The target is a bacterial DUF2200 domain-containing protein.

Target sequence: MAGHRIFGTPVAAVYPHYLAKVERKGHTKAELDTVIEWLTGFDDRALAQHLADETSFEDFFAAAHLNPNAPLITGVICGVRIEELEDPLMRQIRYLDKLVDEVAKGRPMAKVLRTT

Starting binder sequence: MSELDRMAIEIMNMLPGDKAFDFWAYFLRYIDQNPSDEEIEKFLKEHRRKVEENKEAYEKFLDSQ

Structure prediction before any mutation:
């Protein structure tokens, strides 16, 4: 399935809003970056570079080494059941959104970072 | 980056950060219904207008989504 037109959005355009969401709930930039890096395989330097370069969501996930446990991220985010999404890029964005929401809700990091 | 991307980013930047996340997630739900570019443009113009007219009412609208 072809990627949707919104996928040209820079991650850096949304990242400040992810950060504000977790911080408003008493959680940290370090926690946010941890879940992003777990999901994508990026380290701190690579993540910072993608943000500085304004890498699009499409190119960001294309460059990622998606965590093999990402499909364990299931359930509903904003009225959408993640495991029912057909578009791989939309599903990957929703994985990230779900993890951000879980950090904001105070879910223990050991449970947020899915293990078998 | 397309003009539709820019329009969506502008709306997010008009909202407090936690509501910007709510808009992003709501907008992605709309996009998942596979609207045409023309429909997306009309959606973004209407929602931008709603934010400009009454930001607090729009934030409450997002809470219900």
């Amino acid at each position: 399935m072809a990627g949707h037109r919104i996928f040209g959005t820079p991650v850096a355009a949304v990242y400040p809003h992810y950060l504000a969401k977790v911080e408003r709930k008493g959680h940290t930039k370090a926690e946010l970056d941890t879940v992003i890096e777990w999901l994508t395989g990026f380290d701190d330097r690579a993540l910072a570079q993608h943000l500085a370069d304004e890498t699009s969501f499409e190119d960001f996930f294309a460059a990622a080494h998606l965590n093999p446990n990402a499909p364990l991220i299931t359930g509903v985010i904003c009225g959408v059941r993640i495991e029912e999404l057909e578009d791989p890029l939309m599903r990957q964005i929703r994985y990230l959104d779900k993890l951000v929401d879980e950090v904001a809700k105070g879910r223990p990091m050991a449970k947020v970072l899915r293990t078998t | 980056m397309s003009e539709l991307d820019r329009m969506a980013i502008e709306i997010m930047n008009m909202l407090p950060g936690d509501k910007a996340f709510d808009f992003w997630a709501y907008f992605l739900r709309y996009i998942d219904q596979n609207p045409s570019d023309e429909e997306i443009e009309k959606f973004l113009k209407e929602h931008r207008r709603k934010v400009e007219e009454n930001k607090e009412a729009y934030e409450k609208f997002l809470d219900s989504q």

All structures and outcomes described here are computational predictions, and none has been tested by experiment.

The starting binder is the current lead, and the first design applies I31Y to its second helix, where Ile31 rests against target His4. The edit likely makes it a looser binder. Tyr31 hydrogen-bonds to the backbone of target Arg5 and reaches Ile6, Phe7 and Met90, but binder Leu4 and Ile40 lose contact with that arginine, which may outweigh the gains.

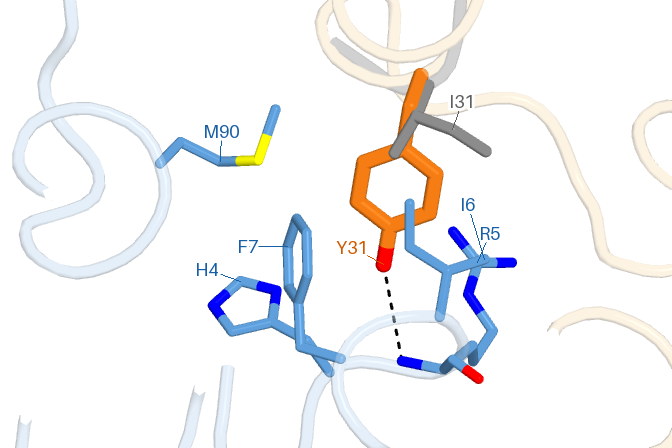
I31Y beside target His4, Arg5, Ile6, Phe7 and Met90, with the old side chain gray, the new one orange and target residues blue. Throughout, dashed lines are the polar contacts of just the one model drawn; the description keeps to bonds found in a majority of the models.

L28D changes a second-helix leucine that lies against target Ile6, Met90 and Arg94. With this edit, the binder likely ranks far below the current lead. No reliable binding arrangement emerges, plausibly because burying a charge in a largely nonpolar patch is costly.

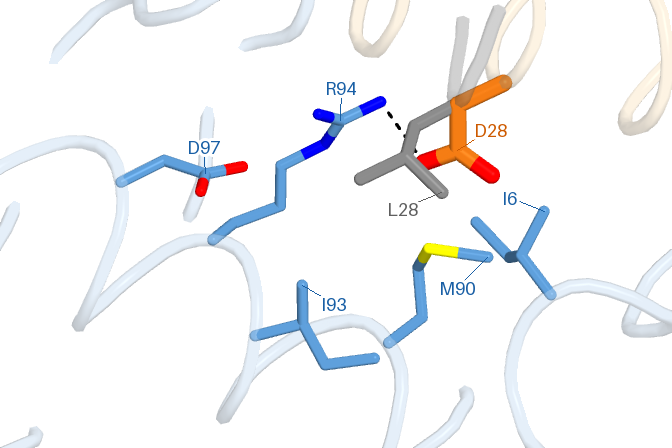
L28D among target Ile6, Met90, Ile93, Arg94 and Asp97.

W24Y+R29W alters two residues of the same helix. Binder Trp24 contacts target Thr9, Val14, Phe57 and Ile93 and hydrogen-bonds to Asp97, while binder Arg29 touches target Val80 and bonds to the Cys78 backbone. I would call the pair a heavy loss for predicted binding. The binder cannot be placed with confidence; losing either the indole's fit or the arginine's hydrogen bond could be responsible.

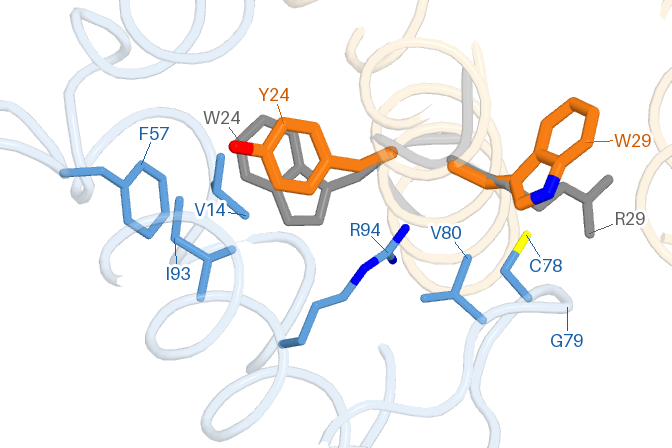
W24Y+R29W with target Val14, Phe57, Cys78, Val80 and Ile93.

I31A+D32A shortens binder Ile31, which touches target His4, and binder Asp32, which grazes target Leu85 and Met90. The result is likely a much looser binder than the current lead. Ala31 meets target Ile6 and Ala32 only skims target Met90. Reduced surface coverage or the lost charge may matter, though the contacts hardly explain so large a drop.

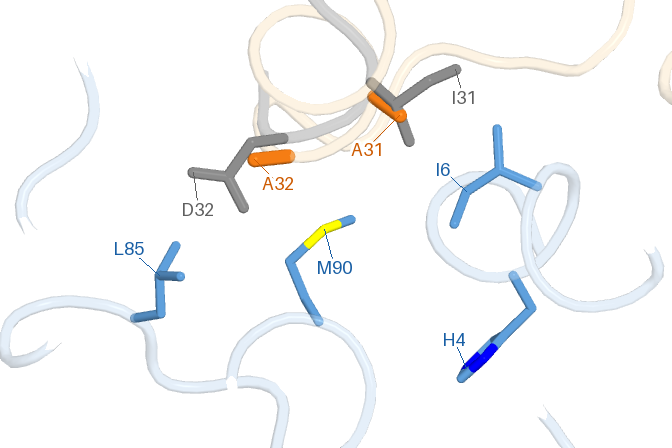
I31A+D32A near target His4, Ile6, Leu85 and Met90.

L28R+N34T replaces the leucine facing target Ile6, Met90 and Arg94, together with a loop asparagine that brushes target His4. With both edits, the binder likely ranks far below the current lead. Arg28 forms a salt bridge with target Asp97, but leaves Ile6 and Met90 and sits close to the positive Arg94. Binder Trp24 also loses target Ile93. Repulsion and poorer nonpolar packing probably outweigh the bridge, although N34T may contribute.

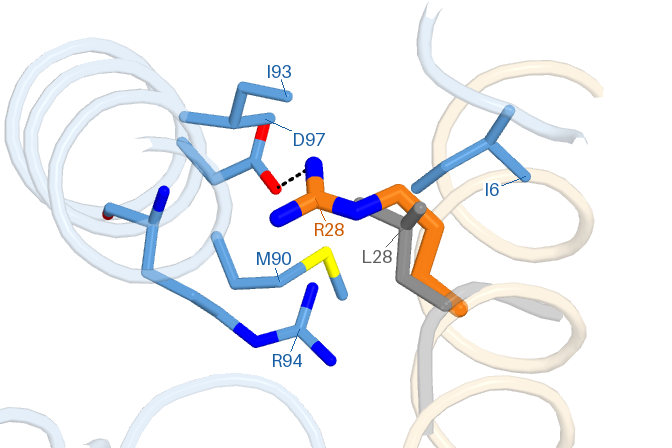
L28R among target Ile6, Met90, Ile93, Arg94 and Asp97.

G17L adds a side chain in the loop before the binder's second helix, where Gly17 scarcely reaches target His17 and Ala20. I would count it a major setback for predicted binding. Leu17 settles on target Ala20, but the hydrogen bond from binder Asn13 to target His17 disappears, as does the contact of binder Phe21 with target Asp97. The loop may need glycine's small size or backbone freedom.

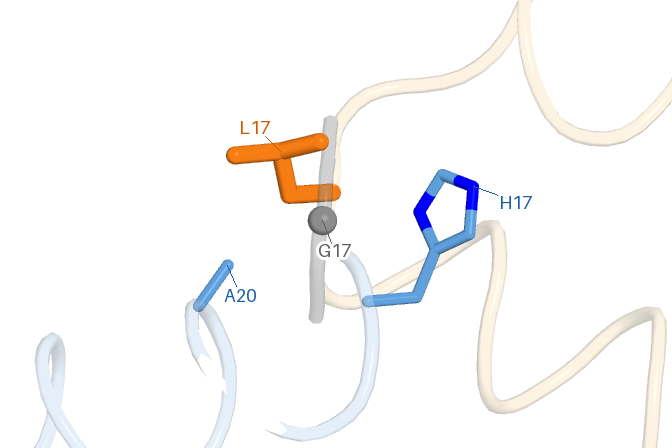
G17L beside target His17 and Ala20.

L28S+D32W shrinks the leucine lying on target Ile6, Met90 and Arg94 and enlarges the aspartate near target Leu85 and Met90. Together they likely make the binder much looser than the current lead. Ser28 hydrogen-bonds to target Arg94 and Trp32 leans on target Met90, but neither seems to replace the leucine's hydrophobic packing.

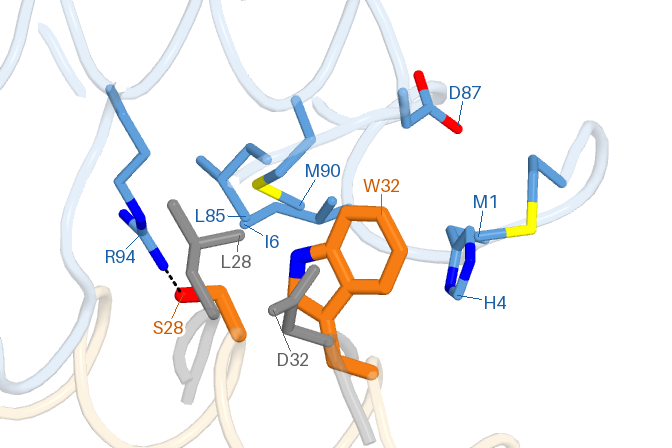
L28S+D32W with target Ile6, Leu85, Met90 and Arg94.

G17A adds just a methyl group to the loop glycine bordering target His17 and Ala20. With it, the binder likely ranks below the current lead. Ala17 touches target Ala20, while binder Leu4 loses target Arg5. The penalty is smaller than with leucine, consistent with a turn that suffers more as the side chain grows.

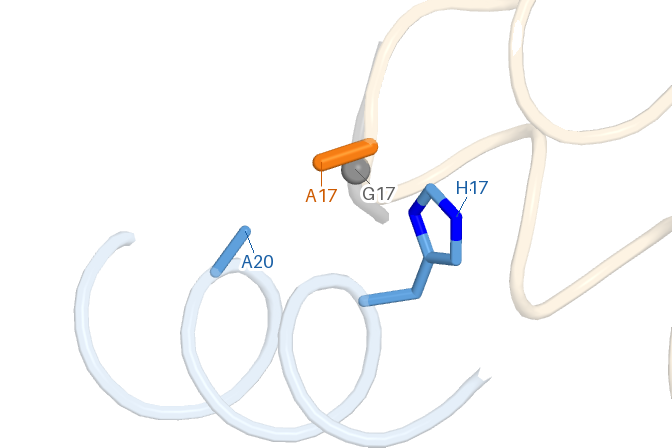
G17A beside target His17 and Ala20.

I9Y+I31M changes the binder's first-helix Ile9, which contacts target Thr9 and Ala13, and its Ile31, next to target His4. I would call this a large loss for predicted binding. No dependable complex is obtained. Tyrosine may be too bulky for its site, but the two edits cannot be separated.

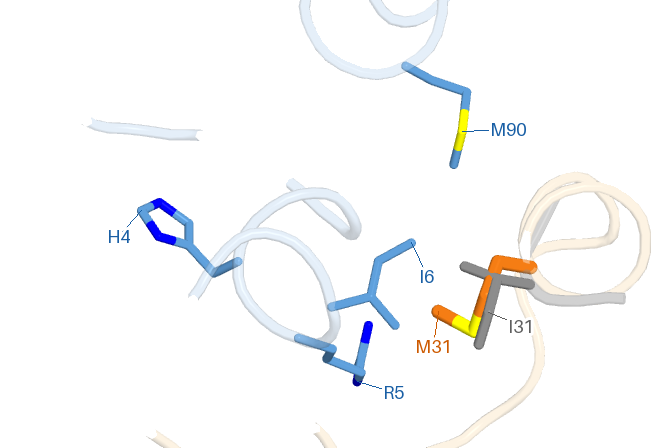
I31M near target His4, Arg5, Ile6 and Met90.

A20Q+F21Y acts early in the second helix, where binder Ala20 faces target His17 and binder Phe21 sits among target Tyr18, Lys21, Asp97 and Val100. The pair likely gives a far looser binder than the current lead. Its placement is uncertain, so contacts offer no explanation, though both edits add polar bulk where space may be limited.

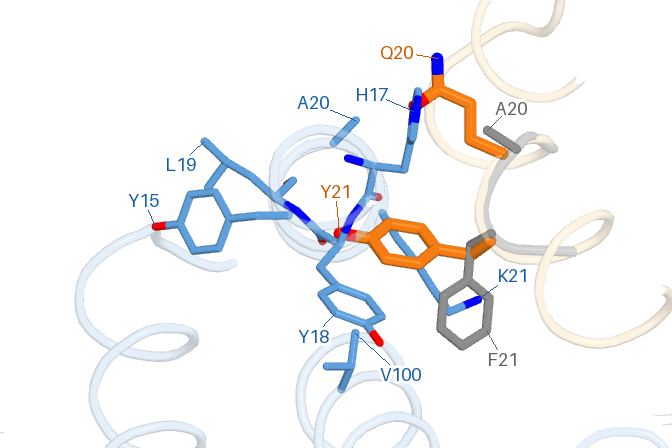
A20Q+F21Y laid onto the earlier design's pose, with target His17, Tyr18, Lys21 and Val100.

D5E+P16S lengthens a first-helix aspartate that touches target Gly8 and hydrogen-bonds to Thr9, and replaces a loop proline that grazes target Arg24. With these edits, the binder likely ranks above the current lead, and both are carried forward. Glu5 lies along target Arg5, Ile6 and Gly8 and bonds to the backbone of Gly8 and Thr9, whereas Ser16 makes no lasting contact. The longer reach plausibly suits this target loop, although serine could help by relaxing the binder's own.

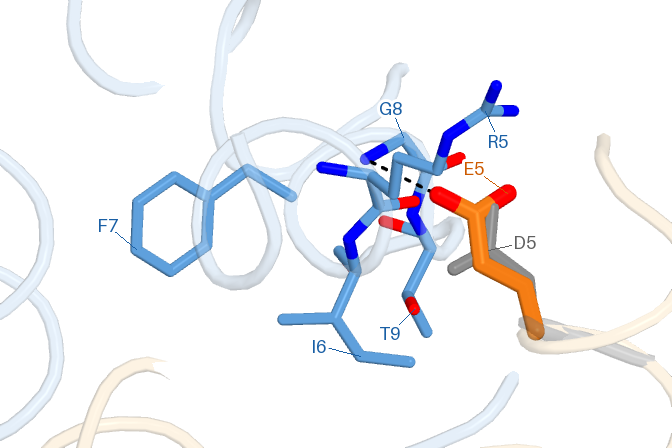
D5E along the target segment from Arg5 to Thr9.

D18Y+A25W places two aromatics on the second helix. Binder Asp18 touches target Lys21 and forms a salt bridge with Arg24; binder Ala25 touches target Cys78 and has a backbone hydrogen bond with Arg94. I would judge the pair very harmful to predicted binding. Tyr18 rests on target Ala20 and Arg24 without the bridge, and Trp25 spreads over target Ile77, Cys78, Asp97 and Asp101. Binder Phe21 loses target Asp97, which suggests crowding.

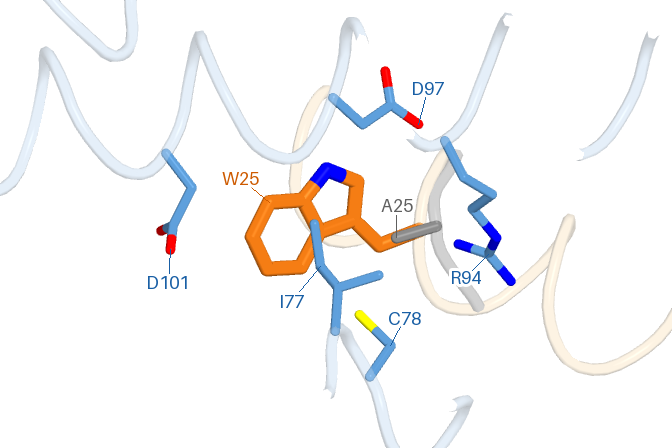
A25W with target Ile77, Cys78, Arg94, Asp97 and Asp101.

A25T changes only that alanine, beside target Cys78 and Arg94. It likely makes the binder tighter than the current lead, and is carried forward. Thr25 keeps the old contacts and adds target Ile77 and Asp97. Binder Asp18 and Asp22 gain salt bridges to target Lys21, and binder Phe21 reaches target Asp101. A small branched side chain appears to fill spare room without displacing its neighbours.

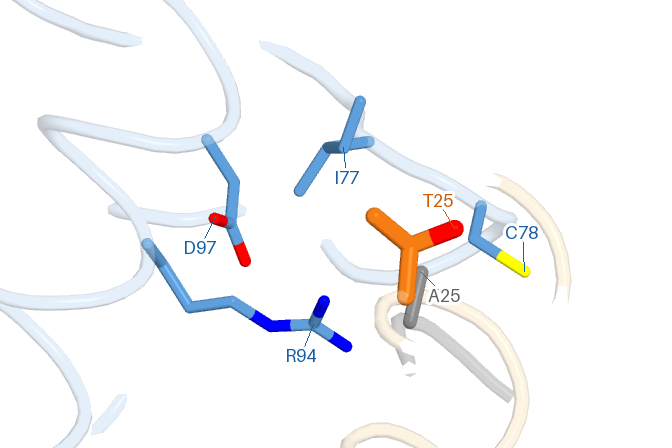
A25T with target Ile77, Cys78, Arg94 and Asp97.

D18F+F27Y replaces binder Asp18, now paired with target Lys21 and touching Arg24, and the second-helix Phe27, which lies on target Ile6. With this pair, the binder likely ranks alongside the current lead, which is retained. Both new rings keep the old packing partners, though the salt bridge goes. Nonpolar contact with the long lysine and arginine side chains may compensate.

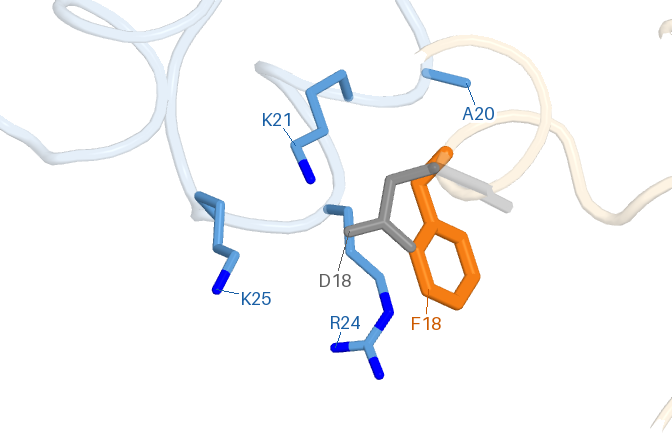
D18F near target Ala20, Lys21, Arg24 and Lys25.

A20I enlarges the binder alanine that faces target His17. I would call it a severe loss for predicted binding. The binder no longer has a well-defined position, suggesting that the helix passes too close to the histidine to admit a bulky group.

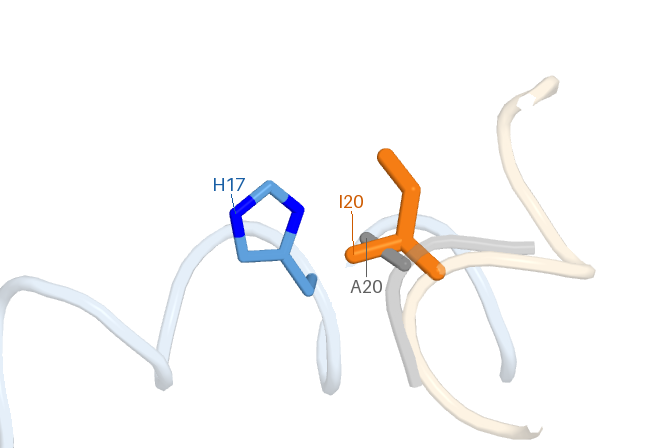
A20I opposite target His17.

S36A+Q65L alters a binder loop serine and the C-terminal glutamine, which lightly brush target Arg5 and Cys78, respectively. The binder is likely neither tighter nor looser than the current lead, so the pair is not adopted. Ala36 has no stable contact, Leu65 rests on target Cys78, and binder Asp18 loses its bridge to target Lys21. These changes may be minor or may cancel.

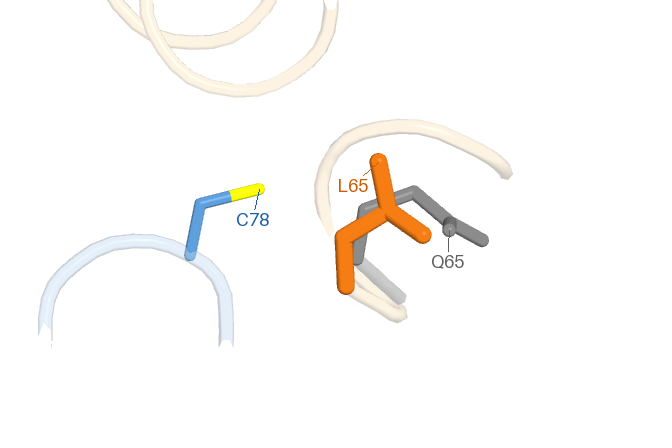
Q65L beside target Cys78.

F21L removes the binder ring seated among target Tyr18, Lys21, Asp97, Val100 and Asp101. With leucine there, the binder likely ranks far below the current lead. Leu21 touches target His17, Tyr18 and Lys21 but no longer reaches the helix bearing Val100, and binder Asp18 and Asp22 lose their bridges to target Lys21. The ring seems necessary to span this site.

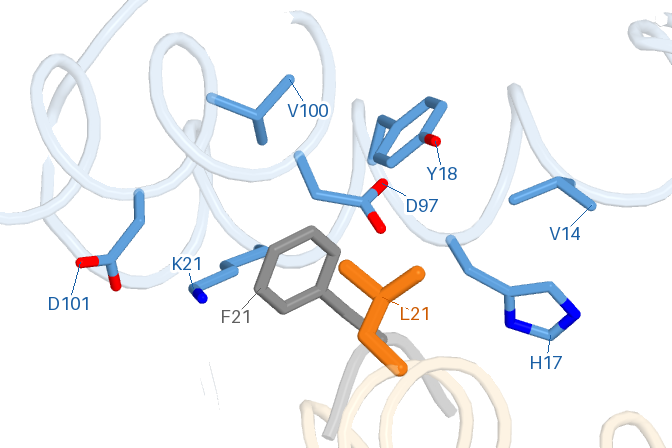
F21L among target His17, Tyr18, Lys21, Asp97, Val100 and Asp101.

A20G+Q65L removes the methyl group facing target His17 and again replaces the terminal glutamine near target Cys78. I would call the pair a win for predicted binding, and both edits are kept. Gly20 and Leu65 only skim those partners, while binder Met12 regains contact with target Val14. Glycine may allow a closer approach, which would agree with A20I and with the neutral design containing Q65L, but A20G is never tested alone.

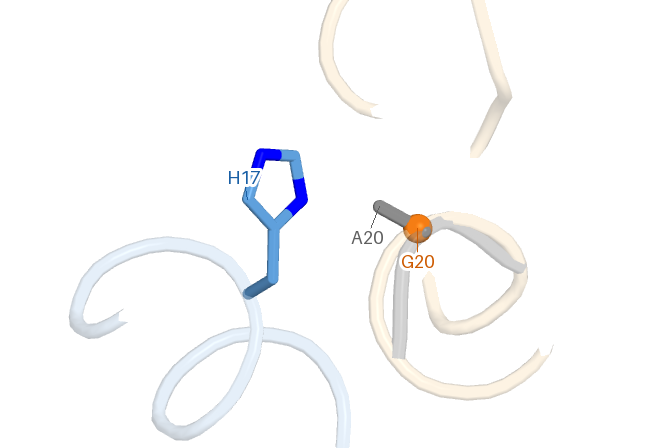
A20G opposite target His17.

The best design overall carries D5E+P16S+A20G+A25T+Q65L. It is predicted to bind far better than the starting binder, and its interface is modelled with confidence.

Final binder sequence: MSELERMAIEIMNMLSGDKGFDFWTYFLRYIDQNPSDEEIEKFLKEHRRKVEENKEAYEKFLDSL

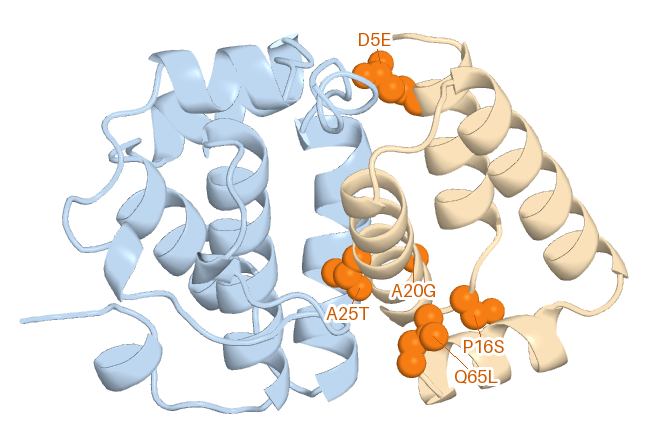
The whole final complex, with the target pale blue, the binder pale orange and side chains that differ from the start as orange spheres.

The predictions favor a binder whose second helix presents a hydrophobic core: Phe21 spanning target Tyr18 and Val100, Leu28 covering target Ile6 and Met90, and Trp24 lying on target Val14 and Phe57 while bonding to Asp97. Beside this core they favor small residues, with glycine in the loop at binder position 17, glycine or alanine at 20, and threonine at 25. Polar contacts surround it in the best design, where binder Glu5 and Arg29 bond to the backbone of target loops, and binder Asp18, Asp22, Asp32 and Asp37 pair with the basic target residues Lys21, Arg94 and Arg5. Binder positions 18, 27, 36 and 65 appear to allow some variation.

The predictions disfavor charged or polar residues at binder position 28, leucine in place of the ring at 21, and added bulk at 17 or 20, and probably a large aromatic at 25. Extra contacts do not by themselves improve predicted binding, and they seem to help most when the existing core stays seated.